# Mutating a minibinder against a bacterial mRNA interferase

The target was a bacterial mRNA interferase, a type of enzyme that cleaves messenger RNA.

Target sequence: MQRGDIWWASAATPKDPEPGNRQPVLIVQVNAFNRSNIPTVLVATVTSNVDLAEAPGNVQLTRKQSRLPKSSVVDVSRIFTLDRRHLIERVGQIPTKQMTAVEDGLRLTLAL

Starting binder, 76 residues: NAFSELVLELLRNVERKIIEGKKAGDIAQAKEKLRLLQKHGHKAIASGKLSDDAEKEVRKMIRDMEKLLGVKSSNN

Structure prediction before any mutation:
């Protein structure tokens, strides 16, 4: 697991046995934390609702950039801490240019 | 409209950091914040979702900060 990875993650309270209850997330925390024993990971939501691409700071990803089945959007306003056990399957790392755009969106959203 | 209000509030936070950085003598950091202002301001303008008044304000904000730091304006 590395910063800039997209992973399929389980729902926080899964009662549905179907794999369709998983959602993609983008790892945004530093790799020093990822190599540590910290049981959590800081992520941004990834959504197929491409209308959200126009929201300030959000970053649209093509299928090739995300390696997801649909065009998607990194929603920099929806950042949360996830228990590492909820990370199910690694999809892949987004290109550096798109990760830089995510970083710029995080700076905007967090007033950094 | 609500989109315009959100954009202006976010960009004013960036604008404040440019001004604070220049006052503190941290010109490199102020220029990096100007890049952030330009990027997100121009994206918001290109979306077509800003009111006319908000678009004018975003354009003015970018011009004022470029002048403050002595930076040539982008082609937008």
């Amino acid at each position: 697991m590395q910063r800039g990875d997209i992973w399929w993650a389980s729902a926080a309270t899964p009662k549905d046995p179907e794999p369709g209850n998983r959602q993609p997330v983008l790892i945004v925390q530093v790799n020093a934390f990822n190599r540590s024993n910290i049981p959590t990971v800081l992520v941004a939501t990834v959504t197929s609702n491409v209308d959200l691409a126009e929201a300030p700071g959000n970053v649209q990803l093509t299928r090739k950039q995300s390696r997801l089945p649909k065009s998607s959007v990194v929603d920099v306003s929806r950042i949360f801490t996830l228990d590492r056990r909820h990370l199910i399957e690694r999809v892949g790392q987004i290109p550096t240019k798109q990760m830089t755009a995510v970083e710029d969106g995080l700076r905007l959203t967090l007033a950094l | 409209n609500a989109f315009s209000e959100l954009v202006l509030e976010l960009l004013r936070n960036v604008e404040r950091k440019i001004i604070e950085g220049k006052k503190a003598g941290d010109i490199a950091q102020a220029k990096e914040k100007l890049r952030l202002l330009q990027k997100h301001g121009h994206k918001a303008i290109a979306s077509g979702k800003l009111s006319d008044d908000a678009e004018k304000e975003v354009r003015k904000m970018i011009r004022d900060m470029e002048k403050l730091l002595g930076v040539k304006s982008s082609n937008n």

The site had two parts: a stretch of the target around Glu54, Pro56 and Gly57, and a helix bearing Asp104, Arg107 and Leu108 that led into the terminal Ala111 and Leu112. The binder met it with its first and second helices.

All structures and outcomes here were computed, and none was confirmed by experiment. Each mutant was built on the best design so far, the baseline, and compared with it.

## Phenylalanine in place of His40

His40, in the binder's second helix, lay against the target's Asp104 and Leu108 and hydrogen-bonded to the Asp104 backbone. Carrying phenylalanine here, the binder was predicted to bind better than the starting design, and this mutant became the baseline.

Phe40 gave up the hydrogen bond but kept both neighbours and reached the target's Gly57. Elsewhere, the binder's Phe3 settled on the target's Pro56, while its Lys43 lost hydrogen bonds to the target backbone at Ala53, Ala55 and Asn58. A nonpolar ring probably suited the surface between a glycine and a leucine better than histidine had.

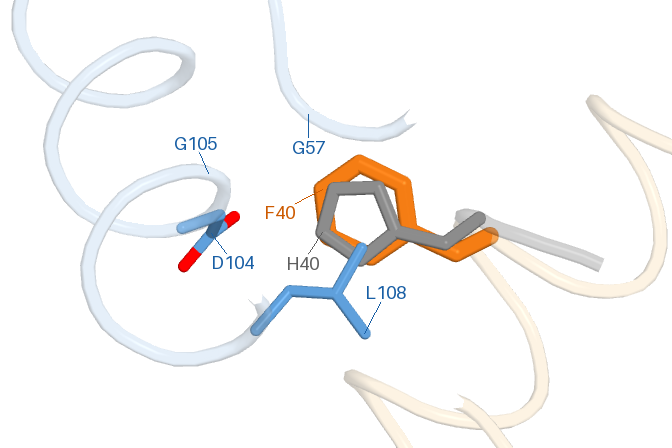
Phenylalanine in place of His40 near the target's Gly57, Asp104 and Leu108, with the old side chain gray, the new one orange and target residues blue. In every panel, a dashed line is a polar contact in that particular model; the text counts only contacts that most of the models share.

## Valine in place of Leu10, proline in place of Lys39

Leu10, in the first helix, touched the target's Pro56 and Leu108, while Lys39, in the second, formed a salt bridge with its Asp104. Computed binding for the valine and proline mutant was far weaker.

No reliable placement on the target emerged. Valine has less reach than leucine, and proline both removes the charge and disrupts a helix, so either could have been responsible.

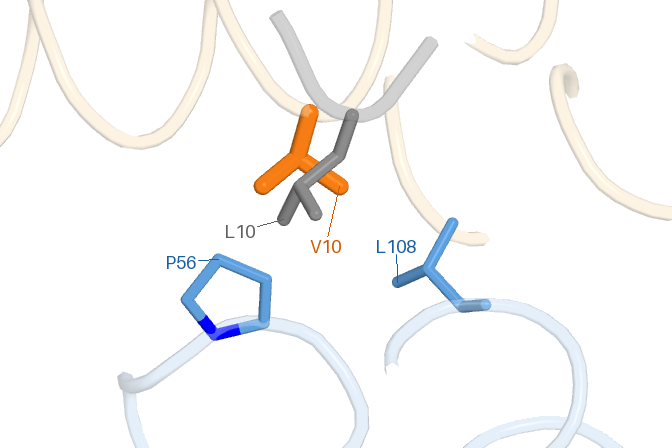
Valine in place of Leu10, with the target's Pro56 and Leu108.

## Tyrosine in place of Phe3, phenylalanine in place of Leu10, threonine in place of Arg35

Phe3 and Leu10 both rested on the target's Pro56, Leu10 also on Leu108, and Arg35 paired with its Asp104 while lying near the like-charged Arg107. If tested, this triple mutant would be expected to fall far behind the baseline.

Its position on the target was uncertain. Crowding at position 10 and loss of the salt bridge were plausible causes, but the mutations could not be separated.

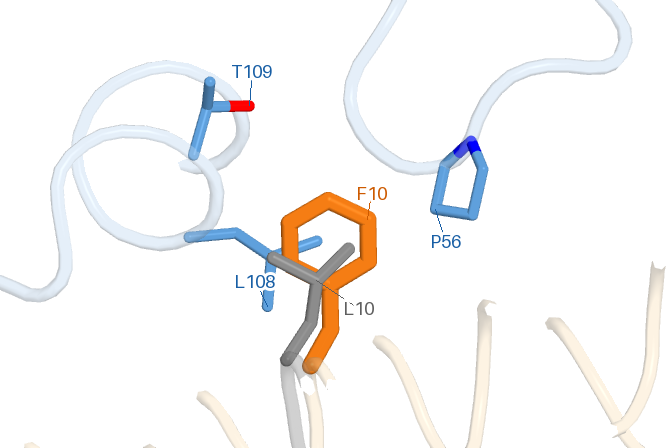
Phenylalanine in place of Leu10, with the target's Pro56, Leu108 and Thr109.

## Asparagine in place of Lys39 and Lys49, glutamine in place of Phe40

Lys39 and the loop residue Lys49 formed salt bridges with the target's Asp104 and Glu54, respectively, and Phe40 covered its Gly57, Asp104 and Leu108. Against the target, this mutant was predicted to perform far worse than the baseline.

Asn39 only grazed Asp104, Gln40 retained just Leu108, and Asn49 hydrogen-bonded to Glu54. The binder's Lys43 recovered its bond to the target's Asn58 backbone. Neutral amides apparently could not stand in for the charges and the ring together.

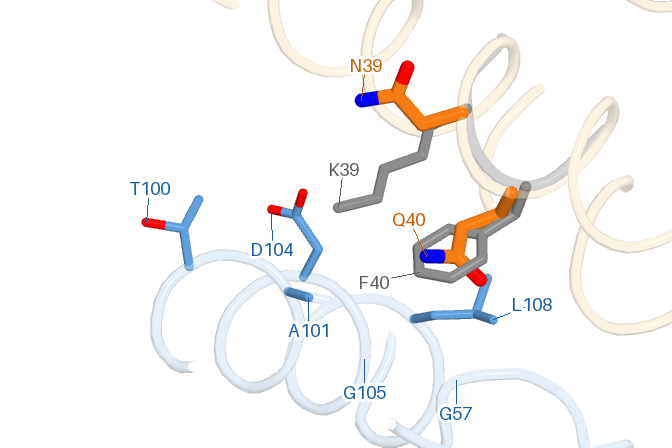
Glutamine in place of Phe40 and asparagine in place of Lys39, with the target's Gly57, Asp104 and Leu108.

## Isoleucine in place of Glu32

Glu32, in the second helix, had no persistent target contact in the baseline. The isoleucine mutant's modelled binding fell far short of the baseline's.

Ile32 made no steady contact either, and the binder's Lys17 slipped off the target's Leu112. The contacts did not explain so large a loss.

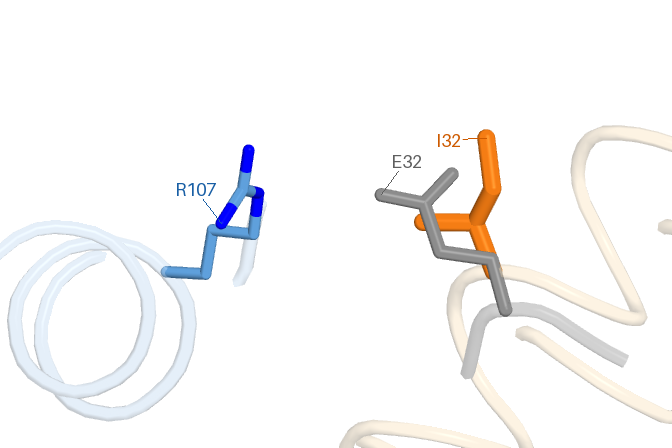
Isoleucine in place of Glu32, with the target's Arg107.

## Tryptophan in place of Phe3

Phe3, near the start of the first helix, leaned on the target's Pro56. The predicted consequence of tryptophan was essentially preserved binding, and the baseline stood.

Trp3 hydrogen-bonded to the backbone of the target's Glu54 instead of resting on the proline, perhaps an even trade.

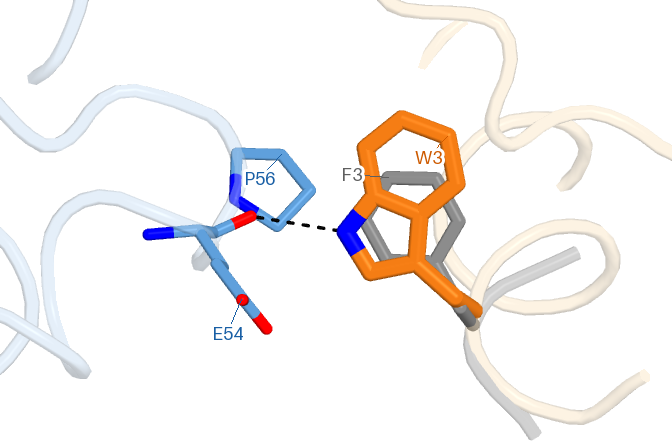
Tryptophan in place of Phe3, with the target's Glu54 and Pro56.

## Lysine in place of Phe3, arginine in place of Leu36, histidine in place of Phe40

Phe3 touched the target's Pro56, Leu36 in the second helix lay across its Asp104 and Arg107, and Phe40 covered Gly57, Asp104 and Leu108. Carrying all three mutations, the binder was predicted to bind far worse.

No convincing complex formed. Nonpolar contacts on both helices had been exchanged for charged or polar groups, which probably left too little to hold the binder in place.

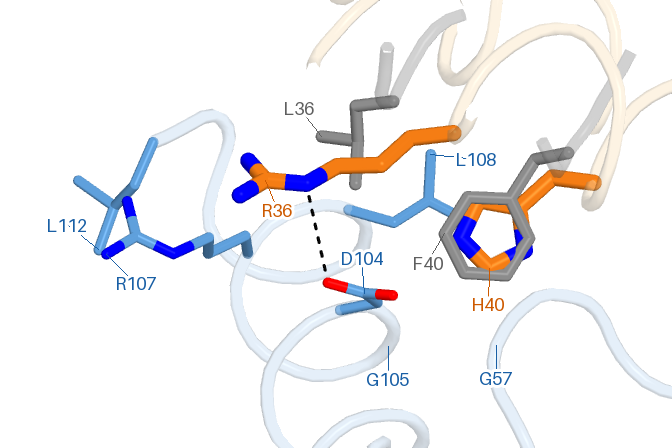
Histidine in place of Phe40 and arginine in place of Leu36, with the target's Gly57, Asp104, Arg107 and Leu108.

## Serine in place of Leu36, arginine in place of Phe40

Leu36 and Phe40, a turn apart, together covered the target's Asp104, Arg107, Leu108 and Gly57. Computed binding with serine and arginine was much weaker.

The binder found no dependable position. Serine was probably too small to fill the leucine's space, and arginine may have brought charge onto a nonpolar surface, though neither was tested alone.

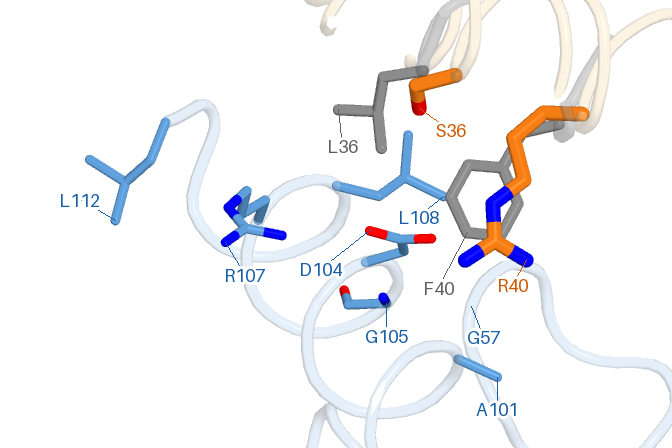
Arginine in place of Phe40 and serine in place of Leu36, with the target's Gly57, Asp104, Arg107 and Leu108.

## Lysine in place of Leu10, arginine in place of Leu36

Leu10 contacted the target's Pro56 and Leu108, and Leu36 its Asp104 and Arg107. In a test, this double mutant would be expected to trail the baseline by a wide margin.

Again the docking was unresolved. Burying a lysine would be costly, and an arginine at position 36 might be repelled by the target's Arg107. Either could have contributed.

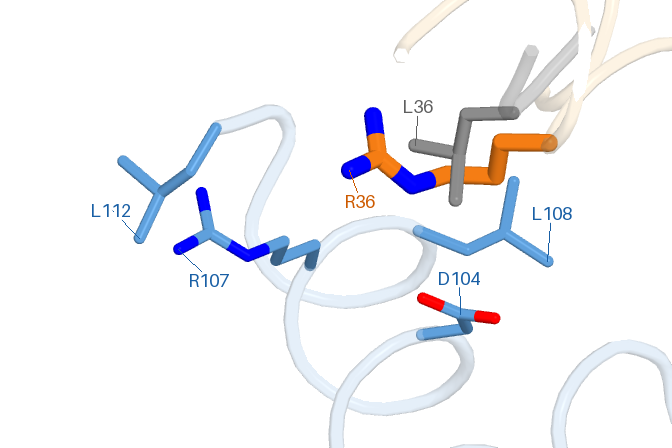
Arginine in place of Leu36, with the target's Asp104, Arg107 and Leu108.

## Leucine in place of Val7

Val7, in the first helix, just brushed the target's Pro56. The leucine form was predicted to perform on a par with the baseline and was not kept.

The longer Leu7 did reach Pro56 properly, but this extra contact seemed to add little on its own.

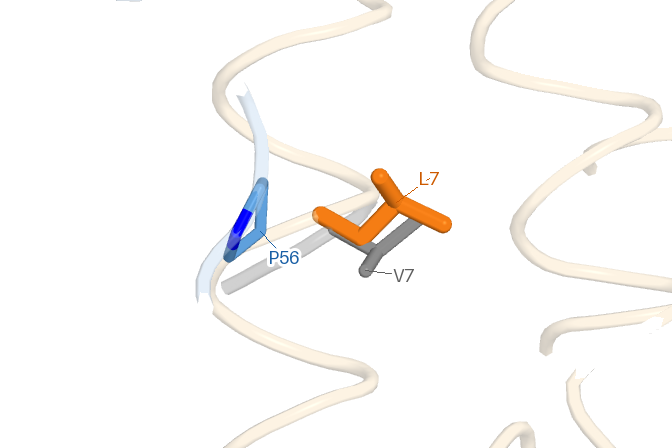
Leucine in place of Val7, with the target's Pro56.

## Tryptophan in place of Phe3, asparagine in place of His42

Phe3 sat on the target's Pro56, whereas His42, in the second helix, had no lasting target contact. This mutant's modelled binding paralleled that of the baseline, which was retained.

Trp3 again hydrogen-bonded to the target's Glu54 backbone, and Asn42 stayed clear. The result matched tryptophan alone, suggesting that the change at position 42 mattered little.

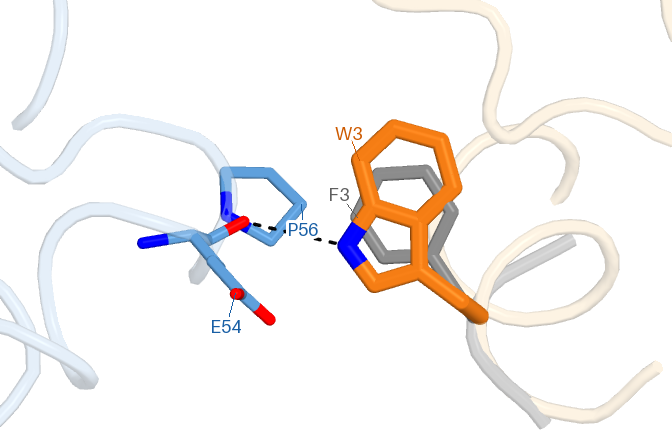
Tryptophan in place of Phe3, with the target's Glu54 and Pro56.

## Arginine in place of Lys39

Lys39 both lay against the target's Asp104 and paired with its charge. The predicted consequence of arginine was weakened binding.

Arg39 kept both interactions and added the target's Ala101, and the binder's Lys43 regained its bond to the target's Asn58 backbone. These contacts did not account for the decline. Charge alone was evidently insufficient, and lysine's slimmer tip may have fitted better.

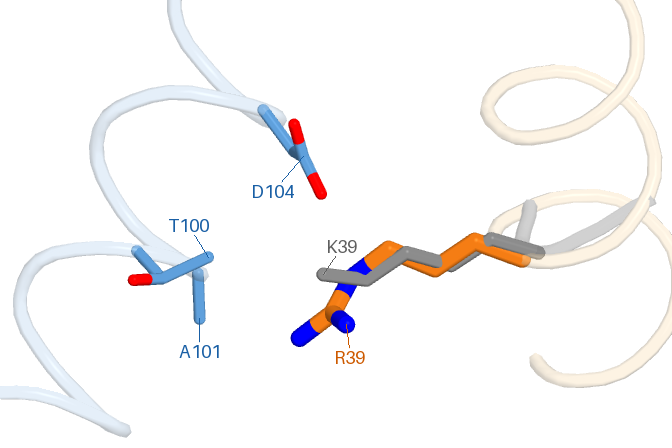
Arginine in place of Lys39, with the target's Thr100, Ala101 and Asp104.

## Methionine in place of Leu10, alanine in place of Lys17

Leu10 touched the target's Pro56 and Leu108. Lys17, further along the first helix, lay on the target's Ala111 and Leu112 and hydrogen-bonded to the Ala111 backbone. Carrying methionine and alanine, the binder was predicted to bind worse than the baseline.

Met10 preserved the leucine's contacts, but Ala17 no longer engaged the target. The binder's Phe3 left Pro56, while its Lys43 bonded to the target's Asn58 backbone. Losing hold of the target's tail was a plausible cause, although methionine could have shared the blame.

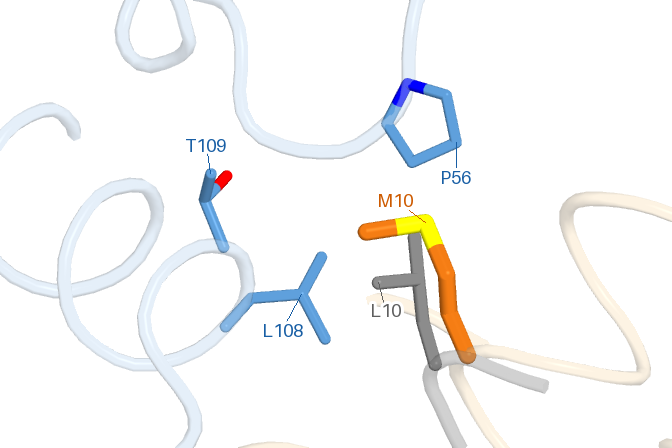
Methionine in place of Leu10, with the target's Pro56, Leu108 and Thr109.

## Glutamate in place of Lys72

Lys72, in the binder's C-terminal loop, made no steady target contact. Computed binding with glutamate was about the same, so the baseline remained.

Glu72 also stayed off the target, presumably too distant for the charge reversal to matter.

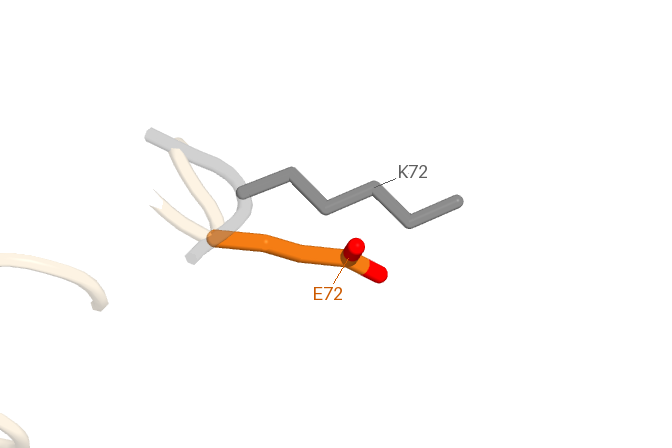
Glutamate in place of Lys72, with no target residue close enough to draw.

## Isoleucine in place of Leu10, methionine in place of Lys39

Leu10 bridged the target's Pro56 and Leu108, and Lys39 paired with its Asp104. If tested, the isoleucine and methionine mutant would be expected to finish far behind the baseline.

It had no well-defined binding mode. Both mutations roughly conserved size, so isoleucine's earlier branching, methionine's lack of charge, or both may have mattered.

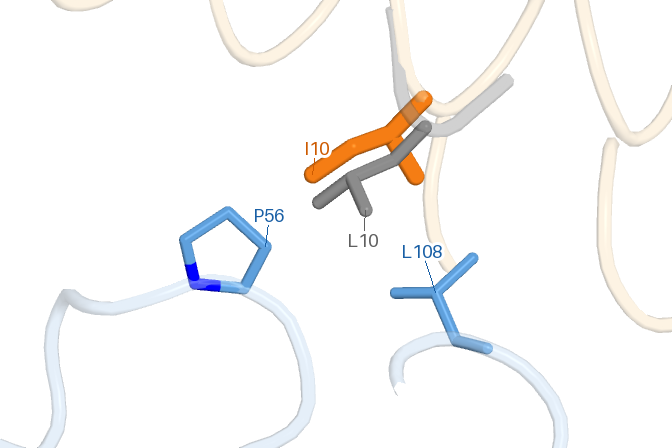
Isoleucine in place of Leu10, with the target's Pro56 and Leu108.

## Tryptophan in place of Phe3, leucine in place of Val7, aspartate in place of Asn76

Phe3 rested on the target's Pro56, Val7 grazed it, and the terminal Asn76 had no steady contact. Against the target, this mutant was predicted to perform better, and it became the baseline with all three mutations.

Trp3 now spread over the target's Glu54, Ala55 and Pro56, with Leu7 also on Pro56. Asp76 remained free, and the binder's Lys17 lost contact with the target's Leu112. Neither tryptophan nor leucine had helped alone, so they may have cooperated to enclose the proline, though a contribution from Asp76 could not be excluded.

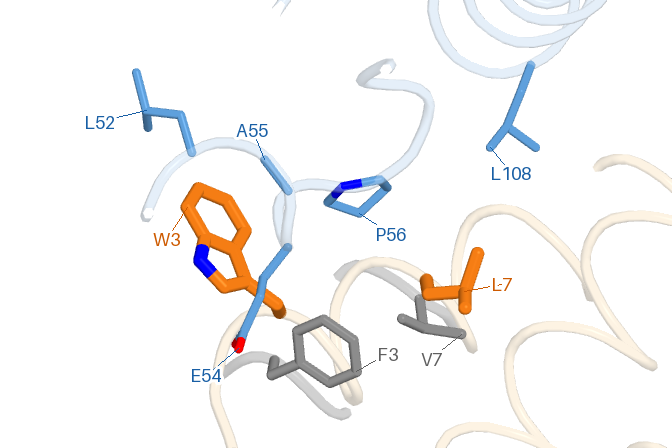
Tryptophan in place of Phe3 and leucine in place of Val7, with the target's Glu54, Ala55 and Pro56.

## Lysine in place of Ala2, aspartate in place of Ser4

Ala2, just before the first helix, and Ser4, within it, had no persistent target contacts. The lysine and aspartate mutant's modelled binding surpassed the baseline's, and both mutations were carried forward.

Neither new residue engaged the target, so the contacts left the gain unexplained. Aspartate often stabilizes the start of a helix and might have steadied Trp3, but that was conjecture.

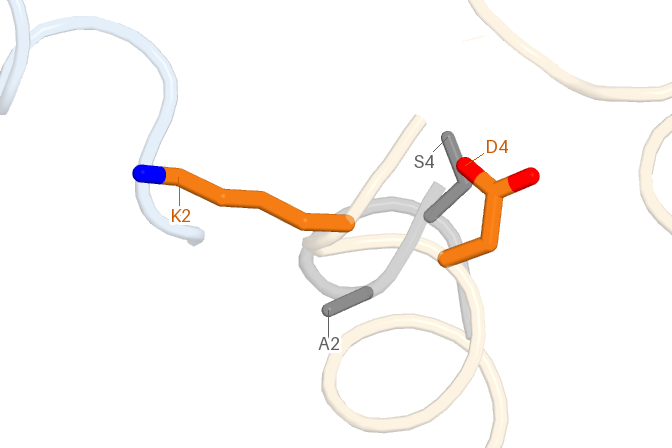
Lysine in place of Ala2 and aspartate in place of Ser4, with no target residue close enough to draw.

## Arginine in place of Gln38, serine in place of Ala44, aspartate in place of Ser74

Gln38 and Ala44, in the second helix, and Ser74, in the tail, all lacked steady target contacts. The predicted consequence of these mutations was roughly unchanged binding, and they were not adopted.

The replacements likewise stayed off the target, which probably explained their lack of effect.

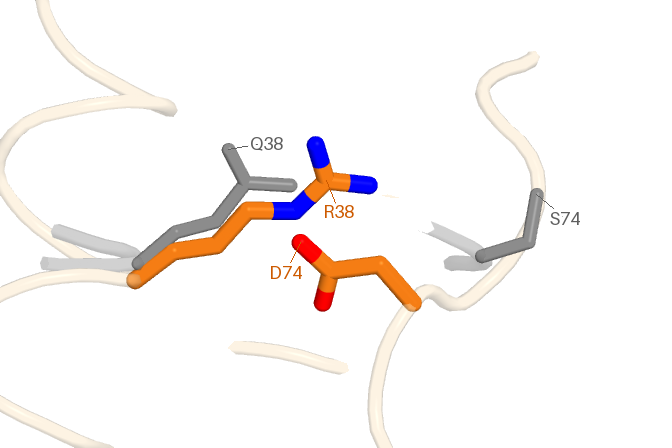
Arginine in place of Gln38 and aspartate in place of Ser74, with no target residue close enough to draw.

## The resulting design and what the target wanted

The best design carried Lys2, Trp3, Asp4, Leu7, Phe40 and Asp76. Its interface was modelled with confidence, and its predicted binding was far better than that of the starting design.

Final binder: NKWDELLLELLRNVERKIIEGKKAGDIAQAKEKLRLLQKFGHKAIASGKLSDDAEKEVRKMIRDMEKLLGVKSSND

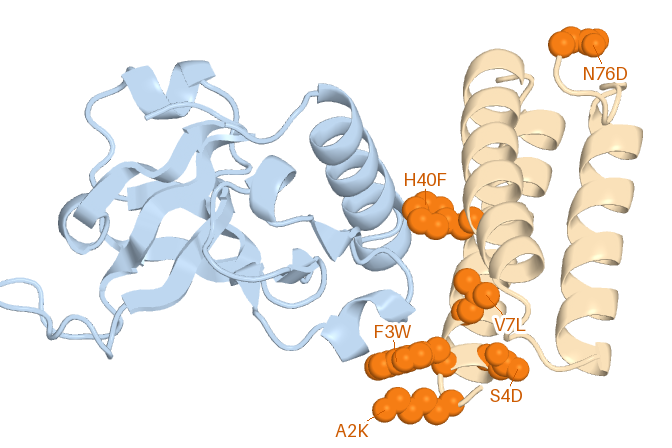
The whole final complex, with the target pale blue, the binder pale orange and side chains that differ from the start as orange spheres.

The predictions favored a nonpolar centre. The binder's Trp3, Leu6, Leu7 and Leu10 surrounded the target's Pro56, with Leu10 also reaching Leu108. On the second helix, Leu36 lay across the target's Asp104 and Arg107, and Phe40 covered its Gly57, Asp104 and Leu108, where phenylalanine outdid histidine even at the cost of hydrogen bonds.

Around that centre, the favored design kept long, basic side chains. Arg35 and Lys39 paired with the target's Asp104, and Lys49 with its Glu54, while Lys17 and Lys33 held the target backbone at Ala111 and Leu112.

The predictions argued against polar or charged residues at binder positions 10, 36 and 40, and against reshaping Leu10, although much of that evidence came from combined mutations. Single mutants warned directly against arginine at 39 and isoleucine at 32, the latter showing that a residue with no steady target contact was not necessarily free to change.